Biochemist: The target is a nuclear pore complex subunit from Cytophagales: MYTAKGTESSPEIHLDFQKGLFRISGKSIPENPWEVYQPILDHLAEYQKAPISDTILEIELEFFNTSSSKMLLDIINELEKIHAANKSNVLIKWMYNDEDMMEVGEDFKYLLSVPFELINVS

The starting nanobody, numbered sequentially, is: QVQLQESGGGLVQAGGSLRLSCAASGITFDDISVAWYRQTPGKQRERIAIITFLDEIGYVDSVKGRFTISRDDAKNTMYLQMNSLIPEDTAVYYCNLREQRGETFLRFWGRGTQVTVSS

A model of the two together, with the target as the first chain:
């Protein structure tokens, strides 16, 4: 299991590899986004060798900047590879509470072929 | 101060092609999503093509393989190439810019251009 506490500028992160349940929540405007997100990519490089049968990534961000968006897309692309290789049934849950974050979720969904749900949580 | 001007709409027979242009002034395309929408009478505007702020391109299924979105940053202009047009493509087409400002987005719309596809 990997965890990071959220701050005013960085998200809360929970990666439960035994359950295949990953969660990124809060706000993401870090000065150094690879310090925040690179640990996730490193853990996924190990996880993809023997993933659990069902993997869920929950994203519930109030806001994120452009540099965070690129890292998030990289993370989702790694999960898409696991899904496409039939190593795990991957589902991305994009949880939004306003129209701006809904539209960003729509952008990601257009770009990806992995199962991707937009969920209103307002 | 931000102005969007669409051009290139008109009447075309089914199977034909049109190229829409959207010239922007008062804004640059850095870190901006650019998109085309269309609207038929009595329905909500539908986003049909986008270049995201990450420079990734997306389309709705109904236009994939027939429509191509592009932009020319030197001319501050975006385009929609529409091929293999069908009567169901008849709509007013709008260009849209979405700029991230702080923790919110600003949205800018053109006036729209009519595309009519006859059978």
């Amino acid at each position: 299991m990997y965890t990071a506490k959220g701050t005013e500028s960085s998200p809360e992160i929970h990666l439960d590899f035994q359950k295949g349940l990953f969660r990124i929540s809060g706000k993401s405007i870090p000065e150094n986004p690879w310090e925040v997100y690179q640990p996730i990519l490193d853990h996924l490089a190990e996880y993809q060798k023997a993933p659990i049968s069902d993997t869920i990534l929950e994203i519930e961000l109030e806001f994120f900047n452009t540099s965070s968006s690129k890292m998030l897309l990289d993370i989702i692309n790694e999960l898409e590879k696991i899904h496409a290789a039939n190593k795990s049934n991957v589902l991305i849950k994009w949880m939004y509470n306003d129209e701006d974050m809904m539209e960003v979720g729509e952008d990601f969904k257009y770009l990806l072929s992995v199962p991707f749900e937009l969920i209103n949580v307002s | 101060q931000v102005q969007l001007q669409e051009s290139g709409g008109g009447l075309v027979q089914a199977g034909g092609s049109l190229r829409l242009s959207c010239a922007a002034s008062g804004i640059t395309f850095d870190d901006i999503s650019v998109a085309w929408y269309r609207q038929t009478p009595g329905k909500q505007r539908e986003r049909i093509a986008i270049i995201t702020f990450l420079d990734e391109i997306g389309y709705v299924d109904s236009v994939k393989g027939r429509f191509t979105i592009s932009r020319d940053d030197a001319k501050n202009t975006m385009y929609l190439q529409m091929n293999s047009l069908i009567p169901e493509d008849t709509a007013v087409y709008y260009c849209n810019l979405r700029e991230q400002r702080g923790e919110t987005f600003l949205r800018f719309w053109g006036r729209g251009t009519q595309v009519t596809v006859s059978s």

Structural biologist: Every structure and binding outcome here is predicted by computation, not measured.

Biochemist: Will swapping the binder's leucine 54 to histidine and glutamine 100 to leucine give stronger predicted binding?

Structural biologist: No, it is predicted to be weaker. Originally, Leu54 in CDR2 rests against target Lys70, and Gln100 in CDR3 against target Phe63. The candidate cannot be placed reliably, and either swap could be responsible.

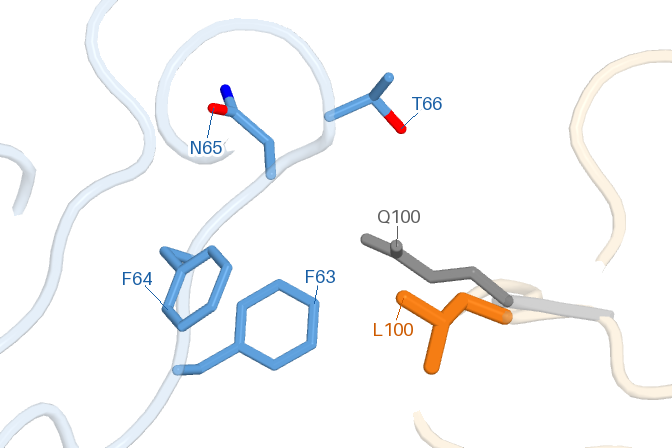
Glutamine 100 to leucine, overlaid on the earlier pose near target Phe63 and Thr66, with the old side chain gray, the new orange and the target blue. Here and below, any dashes link polar atoms that lie close in one sampled model; the text goes by what most predictions agree on, which may be fewer bonds.

Biochemist: How do glutamate 56 to lysine and phenylalanine 105 to lysine affect the computed favourability of binding?

Structural biologist: It goes down. Binder Glu56 normally touches target Leu111, while Phe105 covers target Asp100 and Val104. With the lysines, no dependable pose emerges. Positive charge may suit those partly greasy surfaces poorly.

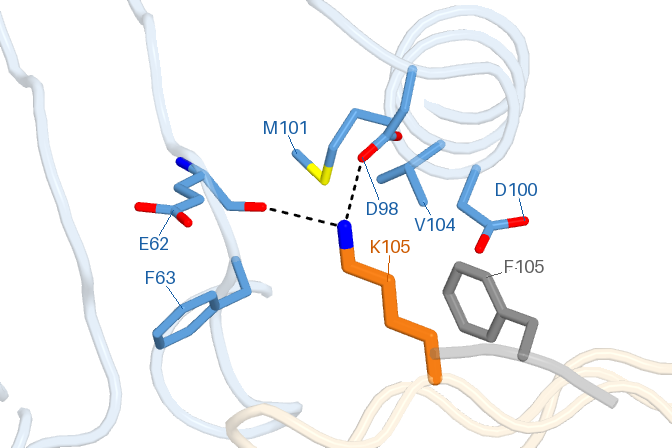
Phenylalanine 105 to lysine near target Asp100 and Val104.

Biochemist: Should I worry about serine 33 to threonine with glutamate 56 to glutamine?

Structural biologist: No, they should enhance predicted binding, and this becomes the baseline. Gln56 reaches target Leu73 as well as Leu111, perhaps because a neutral amide sits more comfortably beside leucines. Binder Tyr59 and Val60 gain backbone hydrogen bonds to target Tyr110. Position 33, in CDR1, has no persistent contact either way.

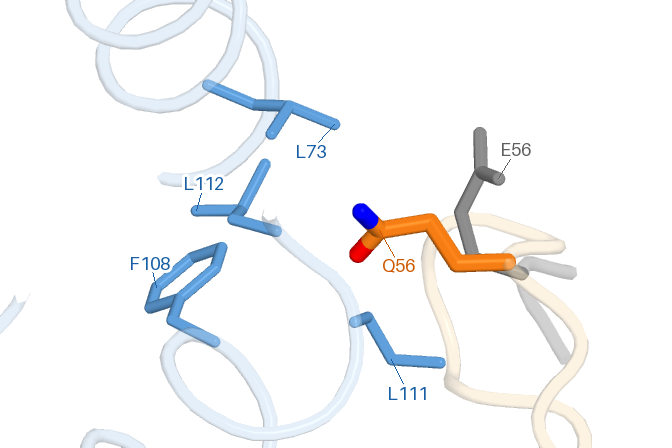
Glutamate 56 to glutamine near target Leu73 and Leu111.

Biochemist: Do phenylalanine 53 to tyrosine and glutamine 56 to glutamate weaken or strengthen binding?

Structural biologist: Neither; the prediction is about steady, so the baseline stays. Tyr53 keeps the ring's contacts with target Thr66 and Ser69 and adds a hydrogen bond to Ser69, while Glu56 gives up target Leu73. The effects may cancel.

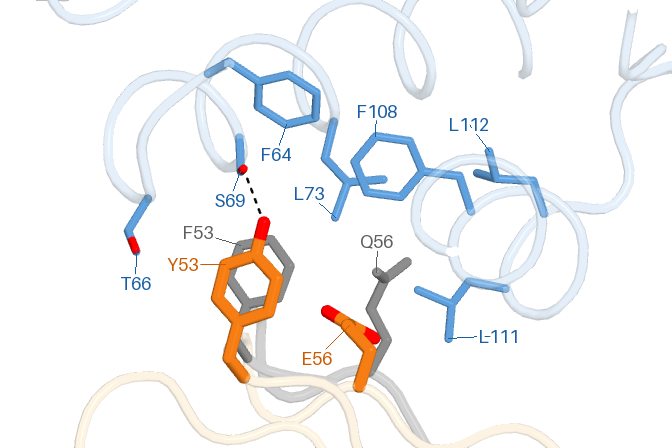
Phenylalanine 53 to tyrosine and glutamine 56 to glutamate near target Ser69, Leu73 and Leu111.

Biochemist: Does a candidate with leucine 54 to histidine and arginine 98 to tyrosine outperform the baseline?

Structural biologist: No, its predicted binding is far worse, and its placement uncertain. Baseline Leu54 nestles against target Ser69, Lys70 and Leu73, and Arg98 forms salt bridges with target Glu103 and Asp107. Losing either the greasy fit or the charge pairing could explain it.

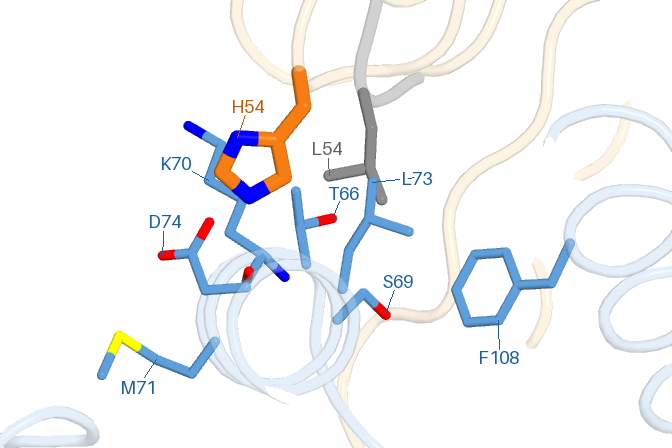
Leucine 54 to histidine near target Ser69, Lys70 and Leu73.

Biochemist: What is your estimate for tyrosine 59 to histidine with glutamate 103 to isoleucine?

Structural biologist: Predicted binding improves, and both carry forward. His59 preserves the backbone hydrogen bond to target Tyr110. Binder Ile103 gives up the glutamate's salt bridge with target Lys27 but still meets Phe63. A hydrocarbon may suit that ring better, though the swaps aren't separated.

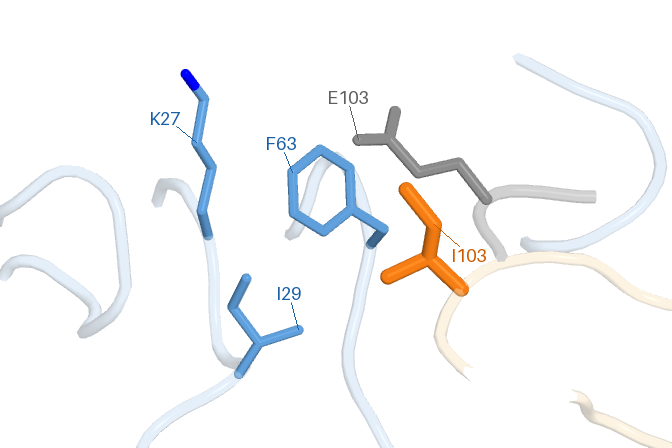
Glutamate 103 to isoleucine near target Lys27, Ile29 and Phe63.

Biochemist: Will phenylalanine 53 to methionine and arginine 107 to asparagine let the binder engage more strongly?

Structural biologist: No, far less strongly in the model, which finds no convincing arrangement. Phe53 lay against target Thr66 and Ser69, and binder Arg107 formed salt bridges with target Asp100 and Glu103. Short, neutral asparagine cannot supply that charge pairing.

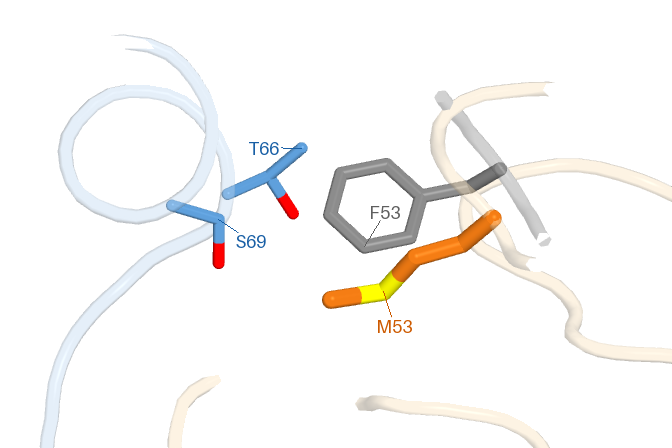
Phenylalanine 53 to methionine near target Thr66 and Ser69.

Biochemist: How does returning threonine 33 to serine affect favourability?

Structural biologist: It falls sharply in the prediction, and the pose becomes unreliable. Thr33 has no lasting target contact, so contacts don't explain this. Its branched side chain might help shape CDR1.

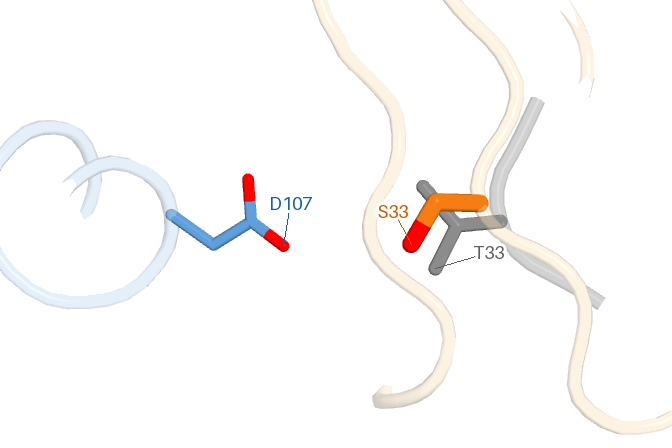
Threonine 33 to serine near target Asp107.

Biochemist: Is phenylalanine 53 to asparagine cause for concern?

Structural biologist: No, it is expected to enhance binding greatly, and becomes the baseline. The ring covered target Thr66 and Ser69, whereas Asn53 only grazes Thr66. Meanwhile, binder Gln100 gains a hydrogen bond to Thr66, and Ile50 reaches target Leu111. Perhaps a smaller, polar residue lets the surrounding loops settle better.

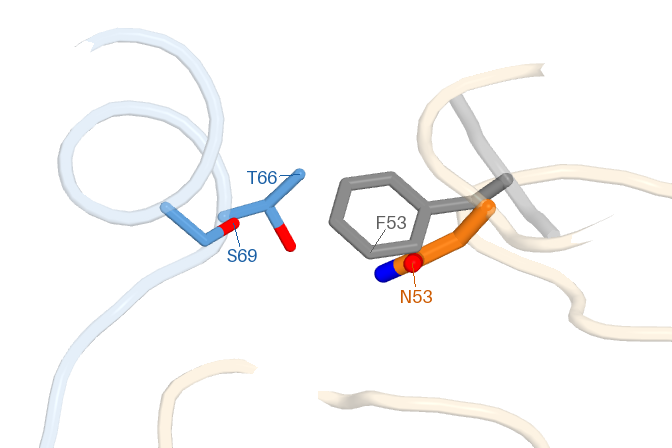
Phenylalanine 53 to asparagine near target Thr66 and Ser69.

Biochemist: Do glutamine 56 to valine and phenylalanine 105 to tyrosine strengthen or weaken binding?

Structural biologist: They weaken predicted binding considerably. Gln56 spanned target Leu73, Phe108 and Leu111, but the shorter valine reaches only Leu111. Tyr105 adds target Met101 to the ring's existing contacts. Binder Leu54 also loses target Phe108, so poorer coverage of that hydrophobic patch is a plausible cause.

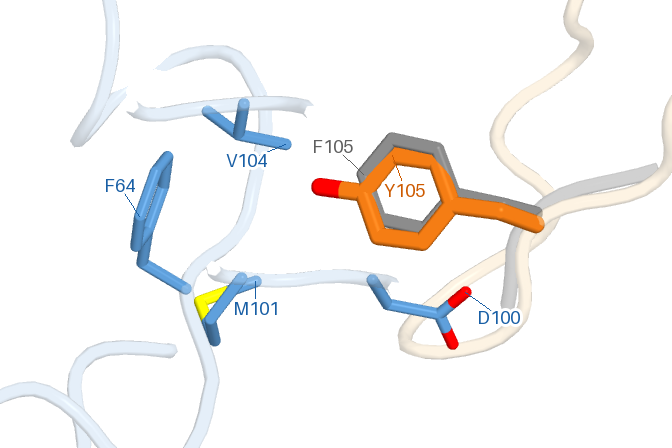
Phenylalanine 105 to tyrosine near target Asp100, Met101 and Val104.

Biochemist: Does aspartate 31 to asparagine with phenylalanine 105 to tryptophan beat the baseline?

Structural biologist: No, its computed binding falls far short. Binder Asp31 hydrogen-bonds to target Thr66, and Asn31 loses that hold. Trp105 touches target Asp100 and Val104 just as phenylalanine did. The carboxylate may be the better acceptor, although the larger ring could also cost something.

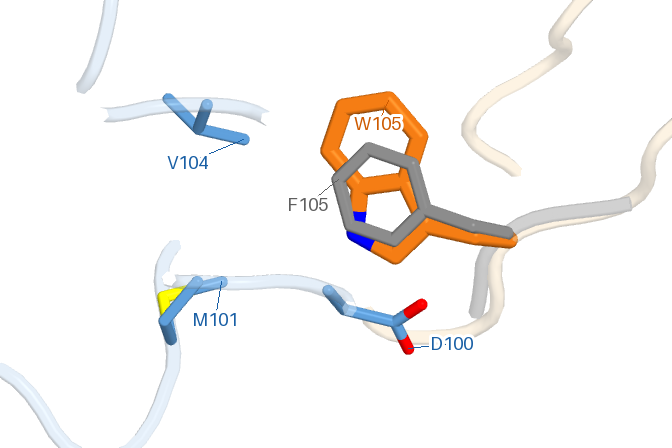
Phenylalanine 105 to tryptophan near target Asp100 and Val104.

Biochemist: Would isoleucine 32 to valine improve, impair or maintain binding?

Structural biologist: It improves in the prediction, so Val32 joins the baseline. Neither side chain at this CDR1 position stays in touch with the target, leaving the gain unexplained by contacts.

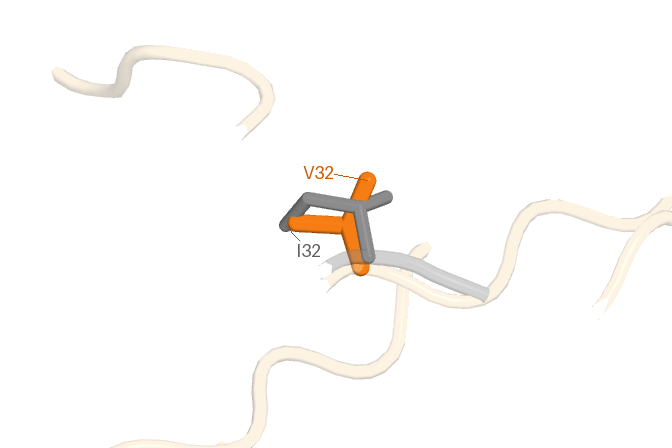
Isoleucine 32 to valine, with no target residue close enough to draw.

Biochemist: Will aspartate 31 to methionine and arginine 107 to aspartate tighten binding?

Structural biologist: No, predicted binding is much weaker, with no trustworthy pose. Methionine removes the carboxylate that bonded to target Thr66. Binder position 107 now carries a negative charge where arginine paired with target Asp100 and Glu103, which probably repels them.

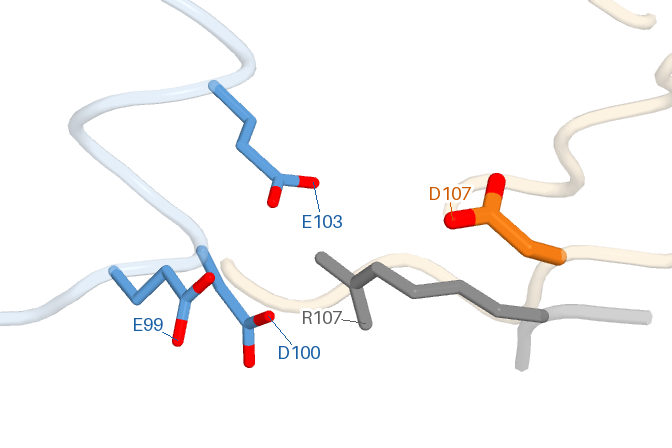
Arginine 107 to aspartate near target Asp100 and Glu103.

Biochemist: What happens to favourability with asparagine 53 to valine and isoleucine 103 to leucine?

Structural biologist: Its computed value drops steeply. Val53 presses on target Thr66, which asparagine only brushed, and binder Asp31 loses its packing there. Leu103 keeps isoleucine's contact with target Phe63. Crowding around Thr66 is possible, but neither swap is isolated.

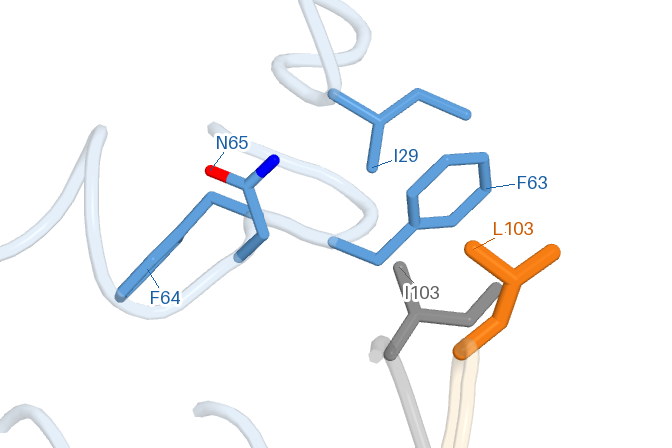
Isoleucine 103 to leucine near target Ile29 and Phe63.

Biochemist: Should I worry about arginine 107 to asparagine by itself?

Structural biologist: Yes, binding is predicted to worsen greatly. The arginine paired with target Asp100 and Glu103, and without it the binder finds no clear position. This isolates the swap and suggests that the acidic patch needs a long, positive partner.

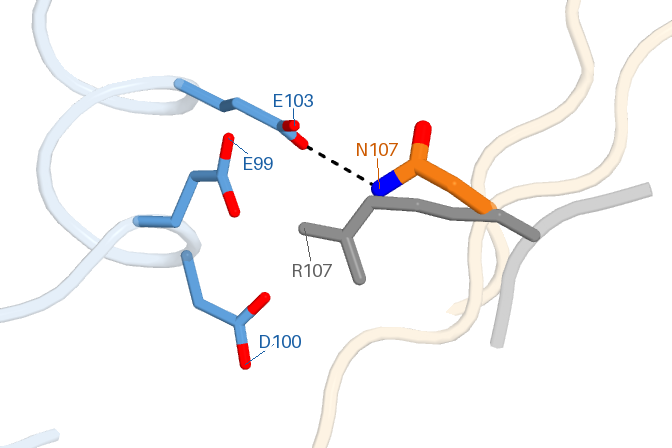
Arginine 107 to asparagine near target Asp100 and Glu103.

Biochemist: Do aspartate 31 to threonine and leucine 54 to glycine weaken or strengthen binding?

Structural biologist: They weaken it substantially in the model. Thr31 fails to keep aspartate's bond to target Thr66. Leu54 lay against target Ser69, Lys70, Leu73 and Phe108, and glycine has no side chain to fill that space. Both losses may contribute.

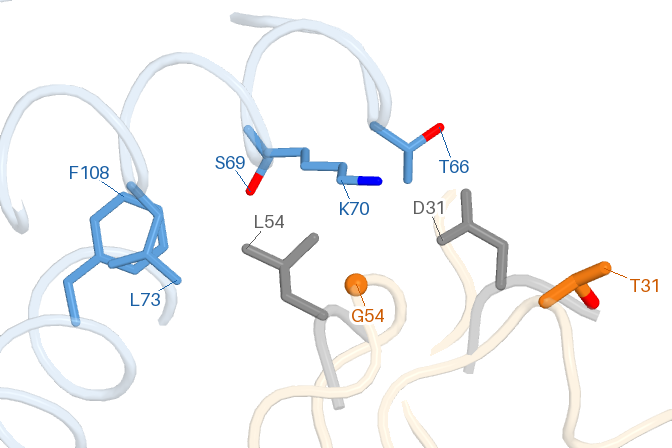
Leucine 54 to glycine and aspartate 31 to threonine near target Thr66, Leu73 and Phe108.

Biochemist: Does asparagine 53 to glycine outperform the baseline?

Structural biologist: No, it is predicted to underperform badly. The light touch on target Thr66 disappears, as does binder Asp31's hydrogen bond to it. Smallness alone seems insufficient; glycine may leave the loop too flexible.

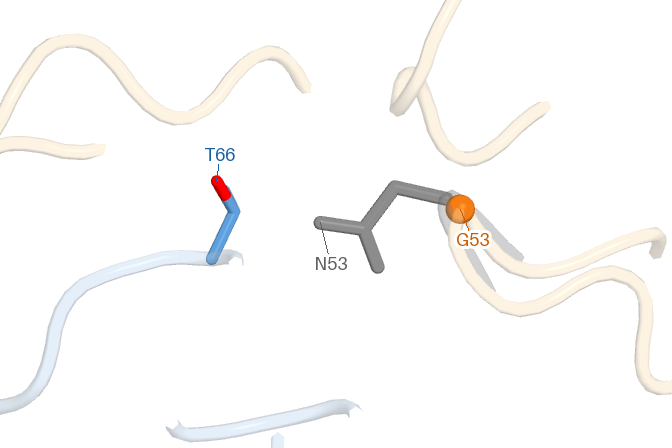
Asparagine 53 to glycine near target Thr66.

Biochemist: Which design comes out best overall?

Structural biologist: The one carrying Val32, Thr33, Asn53, Gln56, His59 and Ile103, whose predicted binding is far better than the start's: QVQLQESGGGLVQAGGSLRLSCAASGITFDDVTVAWYRQTPGKQRERIAIITNLDQIGHVDSVKGRFTISRDDAKNTMYLQMNSLIPEDTAVYYCNLREQRGITFLRFWGRGTQVTVSS

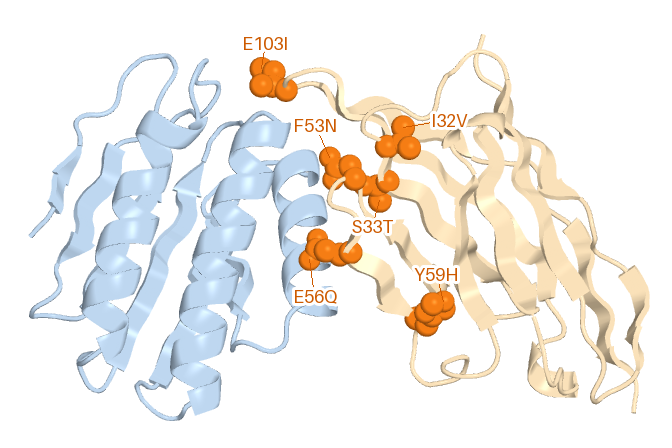
The final complex, with the target pale blue, the binder pale orange and side chains that differ from the start as orange spheres.

Biochemist: What does this target want from a binder?

Structural biologist: The predictions favor positive charge facing its acidic helix. Binder Arg107 pairs with target Asp100 and Glu103, Arg98 with Glu103 and Asp107, and framework Arg47 with Asp107. Of these arginines, only Arg107 is changed alone.

They also favor covering the hydrophobic surfaces: binder Leu54 and the long, neutral Gln56 over target Leu73 and Phe108, Ile103 on target Phe63, and Phe105 on target Val104. Target Thr66 takes hydrogen bonds from binder Asp31 and Gln100, while target Tyr110 meets binder Ile50 and makes backbone hydrogen bonds with His59 and Val60.

Keep the binder's Val32, Thr33 and Asn53, which matter despite little direct contact. Avoid neutralizing or reversing the charge at binder position 107, serine at 33, and glycine or phenylalanine at 53. Replacing binder Asp31, Leu54 or Phe105 also looks risky, though that evidence comes only from paired swaps.